# Designing a minibinder against glutamate 5-kinase

The target was a Bradyrhizobium protein listed as glutamate 5-kinase, possibly just one domain of it. The binder was a 63-residue miniprotein that faced it with two helices.

Target sequence: MLAEDLQGDIAELLDDPDYGRKVVLRREVPGTYDETTGATAPATQLSNTTRGLLLGYRDSLVDGTLIKRGDRKCILRVKGMTMSPQETDLLDVFDKTGKVITDTYTVVSFKTGELGGVPYLYTLQVRK

Starting binder: EEEEERRRRLRIIYRLLKIIWKYFQKFMELLSKDGEGPAEAAKELVSMIKELLEIIEDAMDEE

Structure prediction before any mutation:
Amino acid sequence: MLAEDLQGDIAELLDDPDYGRKVVLRREVPGTYDETTGATAPATQLSNTTRGLLLGYRDSLVDGTLIKRGDRKCILRVKGMTMSPQETDLLDVFDKTGKVITDTYTVVSFKTGELGGVPYLYTLQVRK
Amino acid sequence: EEEEERRRRLRIIYRLLKIIWKYFQKFMELLSKDGEGPAEAAKELVSMIKELLEIIEDAMDEE
């Protein structure tokens, strides 16, 4: 309930085209073996379209260890997502029209904000 | 346009501060409930506020 309210507040922020960008989080899922038929299904792609805000990291955090120059922080709109991020996921970032991919990043790390076990925010460290 | 980008970033910061204020008020309500709020819920709200403040700091440091 409290987490859902916060999801809504963050969605309100990121749905505004002045603040957020359309993004797609995606992951290739290998096909599963069907013991009954003896066949392996083709690989599929799991994806979620959402909104994200991209920021740079503070210079004090860029120390040459875990955060490199050029890494971006991306906060994701969680409301309506069916997928949670994982390392090595891909993140497509669209222009303000939502029609053209301007960048594709790889997810290096992520953090899940939760209230009562319910996610309200994903914070991604992304890299090209 | 650098001026427009700076203004947009300040508006993002302002919106995040309004969210922080809203949930700080909920934190104060938890502390006042029956004279005492649940410690676990209060800790989670503090952690959330810290996360939003870190996002604000990142937005400010680019300027």

The target's site had a helical part, running from Leu2 to Leu13, followed by a loop bearing Asp16, Asp18 and Tyr19. Its strands and other loops offered hydrophobic side chains, including Leu53, Ile75, Leu115 and Tyr120, alongside the basic Arg58, Lys73 and Lys111.

None of these binders was made or tested, so every structure and binding effect is a prediction.

## 1. Binder positions 8, 12, 48 and 62

Lysine in place of Arg8, phenylalanine in place of both Ile12 and Met48, and glutamine in place of Glu62 gave a better predicted binder. Phe12 kept isoleucine's contacts with target Tyr19 and Leu53 and added Leu13, while Phe48 added target Ile10 to Leu6 and Tyr120. Lys8 formed a salt bridge with target Asp18, and Gln62 hydrogen-bonded to the backbone of target Gly56. The rings plausibly covered more hydrophobic surface, although no single change could be credited. This became the working design.

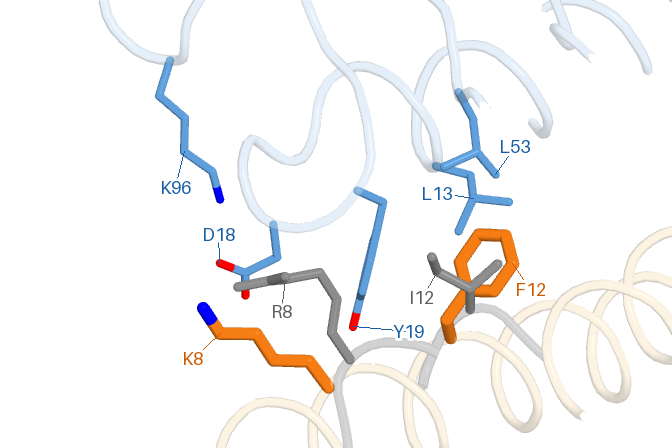
Lysine in place of Arg8 and phenylalanine in place of Ile12, near target Leu13, Asp18, Tyr19 and Leu53, with old side chains gray, new ones orange and target residues blue. Throughout, dashed lines are the polar contacts of just the one model drawn; a bond that most other predictions lack is treated as absent in the text.

## 2. Binder positions 16 and 51

With phenylalanine in place of Leu16 and lysine in place of Glu51, the design was a poorer predicted binder. Phe16 merely retained the contact with target Leu13. Glu51 had engaged target Lys111, Leu121 and Thr123, whereas Lys51 touched only Gly113. A positive charge near the target's Lys111 may have been unfavorable. Neither change was kept.

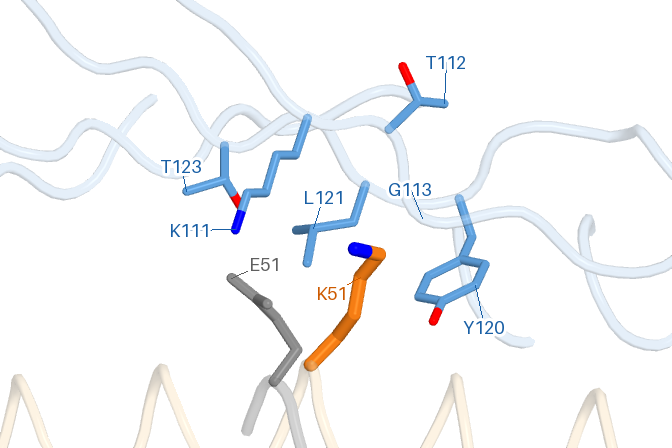
Lysine in place of Glu51, with target Lys111, Gly113, Leu121 and Thr123.

## 3. Binder positions 12 and 48

Isoleucine in place of both Phe12 and Phe48 made a poorer predicted binder. Ile12 no longer reached target Leu13, and Ile48 traded target Ile10 for Leu2 and Leu115. The binder's Lys8 also lost its salt bridge. The result suggested that at least one ring mattered, and both stayed.

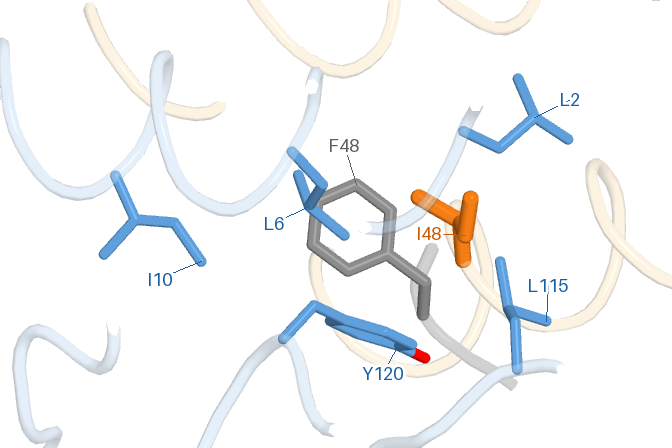
Isoleucine in place of Phe48, among target Leu2, Leu6, Ile10, Leu115 and Tyr120.

## 4. Binder positions 15 and 47

Lysine in place of Arg15 and asparagine in place of Ser47 produced a better predicted binder. Lys15 preserved the contacts with target Asp16 and Leu13 but gave up Tyr19. Asn47 only grazed target Tyr120, where serine had made no lasting contact. These differences did not explain the gain. Both changes entered the working design.

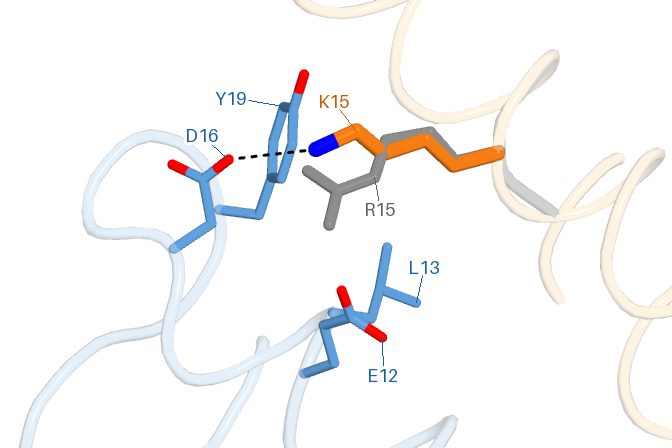
Lysine in place of Arg15, beside target Leu13, Asp16 and Tyr19.

## 5. Binder positions 9 and 59

This step put lysine in place of Arg9 and valine in place of Ala59, and the result was a far better predicted binder. Neither old residue had steadily touched the target. Val59 now packed against target Tyr19, which Lys9 brushed. The binder's Phe12 also gained target Asp16, and its Ile19 gained Leu13. Valine's branched side chain may have filled a gap beside the tyrosine ring, though its effect was not isolated. Both changes were carried forward.

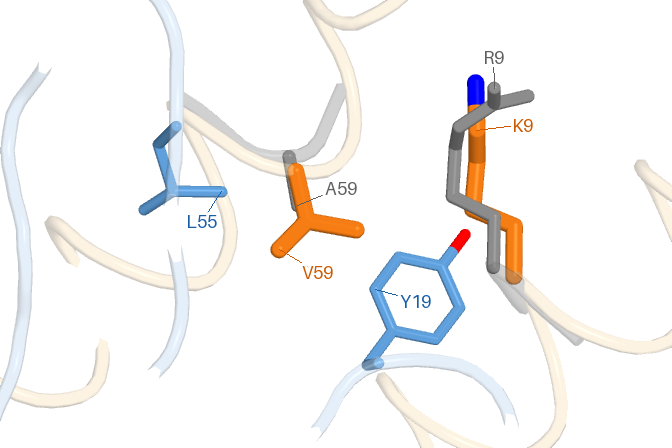
Valine in place of Ala59 and lysine in place of Arg9, with target Tyr19 and Leu55.

## 6. Binder positions 19, 22, 44 and 51

Leucine in place of Ile19, arginine in place of Lys22, and alanine in place of both Glu44 and Glu51 yielded a poorer predicted binder. Arg22 maintained the salt bridge to target Asp9, but Leu19 lost target Leu13 and Ala51 could not pair with target Lys111. Ala44 exchanged a hydrogen bond to target Gly116 for one to Tyr120. The cost may have been spread over several losses, and the changes were dropped.

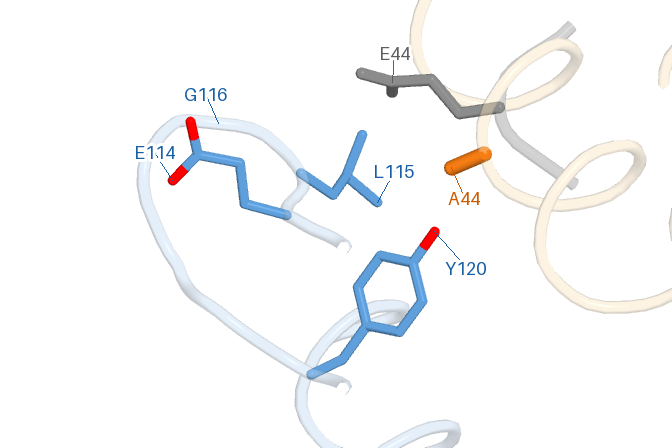
Alanine in place of Glu44, near target Leu115, Gly116 and Tyr120.

## 7. Binder positions 9, 12, 22 and 44

Leucine in place of Lys9, lysine in place of Phe12, glutamine in place of Lys22 and phenylalanine in place of Glu44 gave a far poorer predicted binder. The model could not place it reliably on the target, so its contacts could not be read. Putting a charge where Phe12 had met target Leu13, Tyr19 and Leu53 was one plausible cause among several. The working design stood.

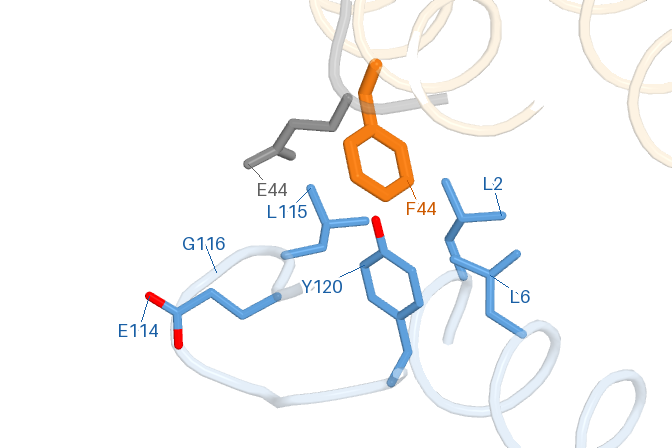
Phenylalanine in place of Glu44, with target Leu2, Leu6, Leu115 and Tyr120.

## 8. Binder positions 26 and 50

Arginine in place of Lys26 and asparagine in place of Lys50 left a comparable predicted binder. Arg26 replaced a glancing contact with target Leu2 by a salt bridge to Asp5, while position 50 still had no regular partner. Exposed ion pairs compete with water, which may explain the lack of benefit. Neither change was adopted.

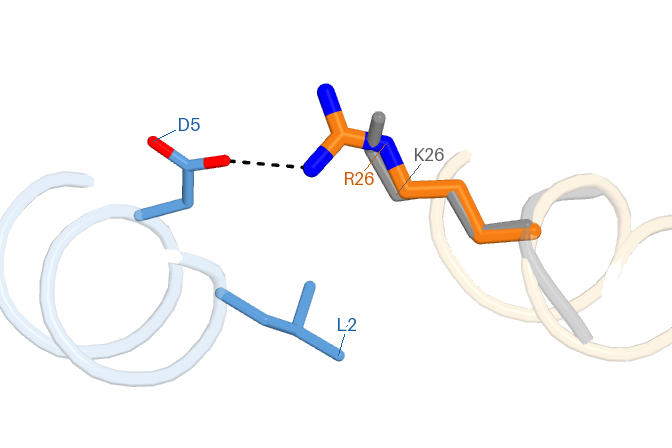
Arginine in place of Lys26, next to target Leu2 and Asp5.

## 9. Binder positions 57, 59, 61 and 62

Aspartate in place of Glu57, glutamine in place of both Val59 and Asp61, and tyrosine in place of Gln62 made a poorer predicted binder. Asp57 still paired with target Arg58, but Gln61 scarcely reached it. Gln59 set a polar side chain against target Tyr19, and Tyr62 lost glutamine's hold on target Leu55 and Gly56. The binder's Asp58 also parted from target Lys73. This end of the binder seemed to fit less well, and the changes were discarded.

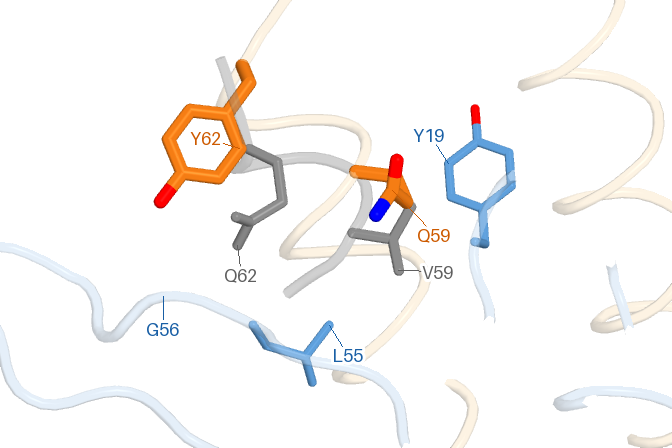
Glutamine in place of Val59 and tyrosine in place of Gln62, near target Tyr19, Leu55 and Gly56.

## 10. Binder positions 45, 51, 54 and 62

The design with isoleucine in place of Leu45, leucine in place of both Glu51 and Glu54, and methionine in place of Gln62 was a poorer predicted binder. Leu51 packed against target Ile75 and Leu121 at the expense of the Lys111 salt bridge, and Leu54 only skimmed target Lys73. Ile45 lost target Leu115, while Met62 left target Leu55 and Gly56 for Tyr19. Extra hydrophobicity apparently did not repay the losses, so nothing was kept.

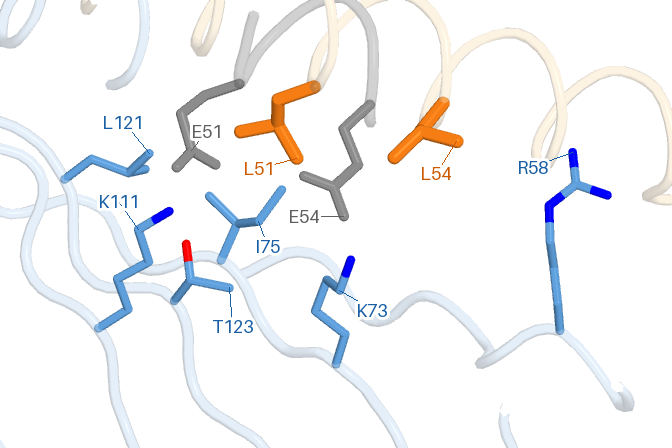
Leucine in place of Glu51 and Glu54, with target Lys73, Ile75, Lys111 and Leu121.

## 11. Binder positions 12 and 19

Tyrosine in place of Phe12 and alanine in place of Ile19 resulted in a poorer predicted binder. Tyr12 retained the ring's contacts and added a hydrogen bond to the backbone of target Leu13. Ala19, however, was too short to reach target Asp9 and Leu13 as isoleucine had. That lost packing was the likelier cause, though a cost from burying the hydroxyl could not be excluded. Both changes were set aside.

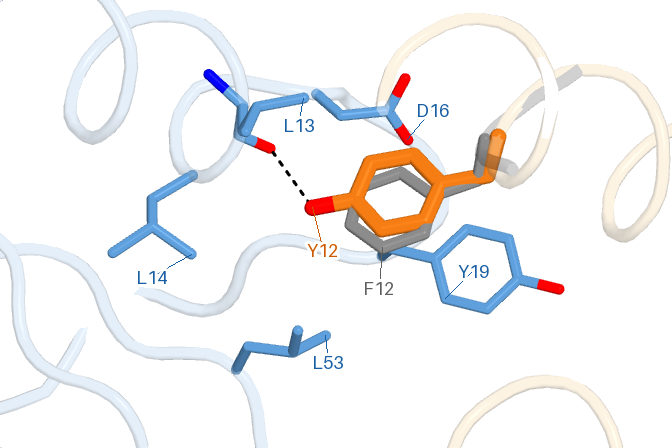
Tyrosine in place of Phe12, among target Leu13, Asp16, Tyr19 and Leu53.

## 12. Binder positions 16 and 52

With tyrosine in place of Leu16 and tryptophan in place of Leu52, the design became a far poorer predicted binder. Tyr16 still met target Leu13. Where Leu52 had just brushed target Ile10, Trp52 packed against Ile10, Leu13 and Leu121. Yet the binder's Phe48 lost target Ile10, and its Val59 lost Tyr19. The bulky rings may have crowded out better packing, and neither was retained.

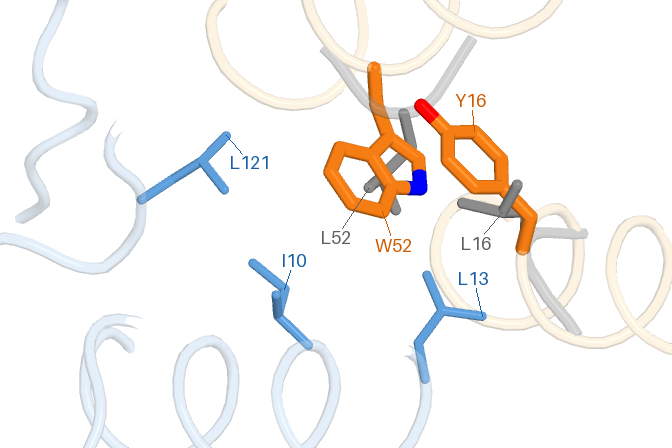
Tryptophan in place of Leu52 and tyrosine in place of Leu16, with target Ile10, Leu13 and Leu121.

## 13. Binder positions 47 and 51

Threonine in place of Asn47 and glutamine in place of Glu51 gave neither a better nor a poorer predicted binder. Thr47 grazed target Tyr120 as asparagine had. Gln51 gave up the salt bridge to target Lys111 and hydrogen-bonded to Tyr120, suggesting that the charge was dispensable when another polar contact replaced it. The working design was unchanged.

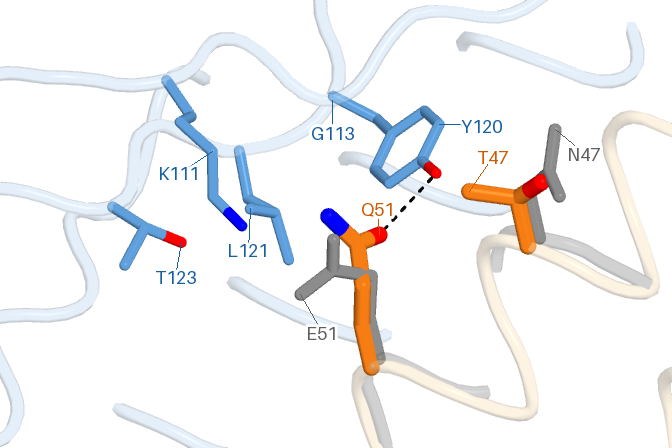
Glutamine in place of Glu51 and threonine in place of Asn47, near target Lys111 and Tyr120.

## 14. Binder positions 23 and 59

Phenylalanine in place of Tyr23 and alanine in place of Val59 produced a far poorer predicted binder. Lacking the hydroxyl, Phe23 lost the hydrogen bonds to target Asp9 and the Asp5 backbone, and packed against Leu2, Leu6 and Leu115. Ala59 no longer reached target Tyr19, reversing one change from step 5. Either loss could have been costly, and both earlier residues stayed.

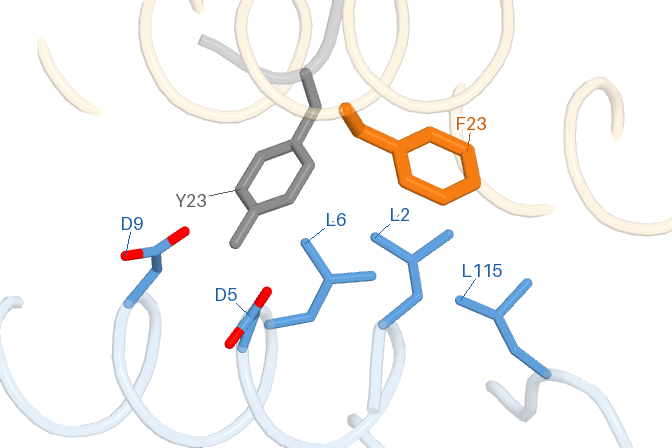
Phenylalanine in place of Tyr23, with target Leu2, Asp5, Leu6, Asp9 and Leu115.

## 15. Binder positions 52 and 58

Lysine in place of Leu52, together with phenylalanine in place of Asp58, made a far poorer predicted binder. Phe58 lay against target Leu55 and Gly56 but forfeited aspartate's salt bridges to target Arg58 and Lys73. Lys52 left target Ile10 and brought a charge near Leu121, while the binder's Phe48 lost target Ile10 and Tyr120. Both changes seemed mismatched to their surroundings, and they were dropped.

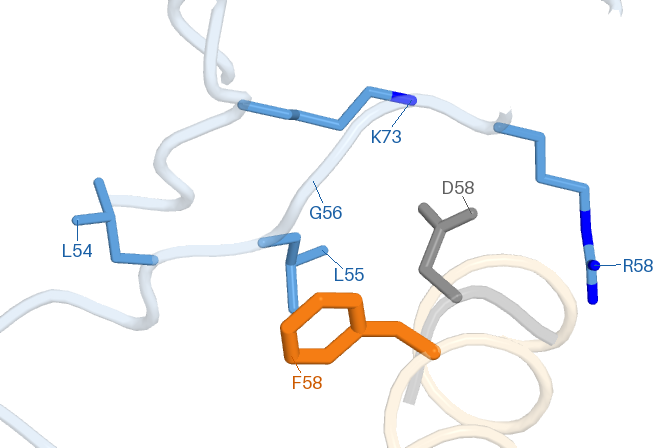
Phenylalanine in place of Asp58, beside target Leu55, Gly56, Arg58 and Lys73.

## 16. Binder positions 8, 16, 23 and 62

Glutamine in place of Lys8, isoleucine in place of Leu16, asparagine in place of Tyr23 and tyrosine in place of Gln62 yielded a poorer predicted binder. Gln8 lost the salt bridge to target Asp18, and Tyr62 the hydrogen bond to target Gly56, while Ile16 still touched target Leu13. Asn23 hydrogen-bonded to target Asp9 but lacked tyrosine's packing along that helix, hinting that the ring mattered too. None of the changes was kept.

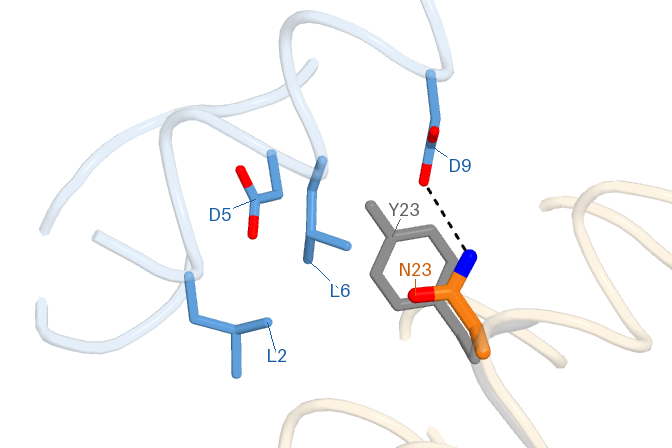
Asparagine in place of Tyr23, facing target Leu2, Asp5, Leu6 and Asp9.

## What the target wanted from a binder

The best design came from step 5. It combined the changes of steps 1, 4 and 5, had a confidently modelled interface, and was a far better predicted binder than the start.

Final binder: EEEEERRKKLRFIYKLLKIIWKYFQKFMELLSKDGEGPAEAAKELVNFIKELLEIIEDVMDQE

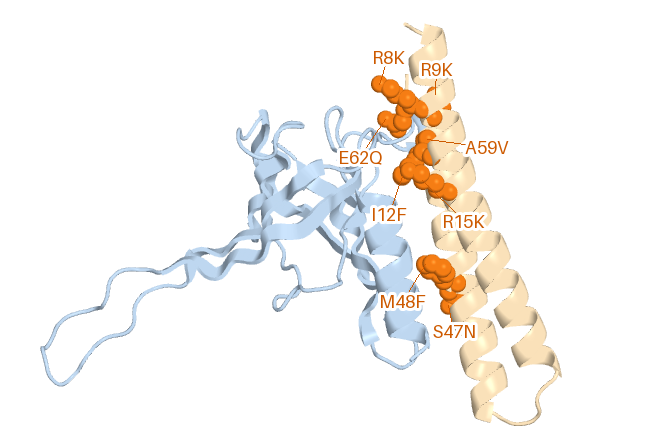
The final complex, with the target pale blue, the binder pale orange and side chains that differ from the start as orange spheres.

Because changes came in groups, the preferences of single positions remained inferences. The predictions favored a hydrophobic center, with binder Phe12 against target Leu13, Tyr19 and Leu53, and binder Phe48 against target Leu6, Ile10 and Tyr120. Around these they favored medium-sized aliphatic residues: the binder's Leu16, Ile19, Leu45 and Leu52, and its Val59 beside target Tyr19. Binder Tyr23 supplied both a ring and a hydroxyl to the target's helix.

At the edges, the predictions favored complementary polar groups. Binder lysines 8, 15 and 22 faced target Asp18, Asp16 and Asp9, respectively. Binder Asp58 paired with target Arg58 and Lys73, and binder Gln62 bonded to the target's backbone. Binder position 51 accepted glutamate or glutamine.

The predictions disfavored designs that put charge at binder positions 12 or 52, added bulk at 16 and 52, trimmed 19 or 59 to alanine, or replaced the polar partners at 51, 58 and 62 with hydrophobic residues. New contacts did not ensure a better predicted binder, particularly when established ones were lost.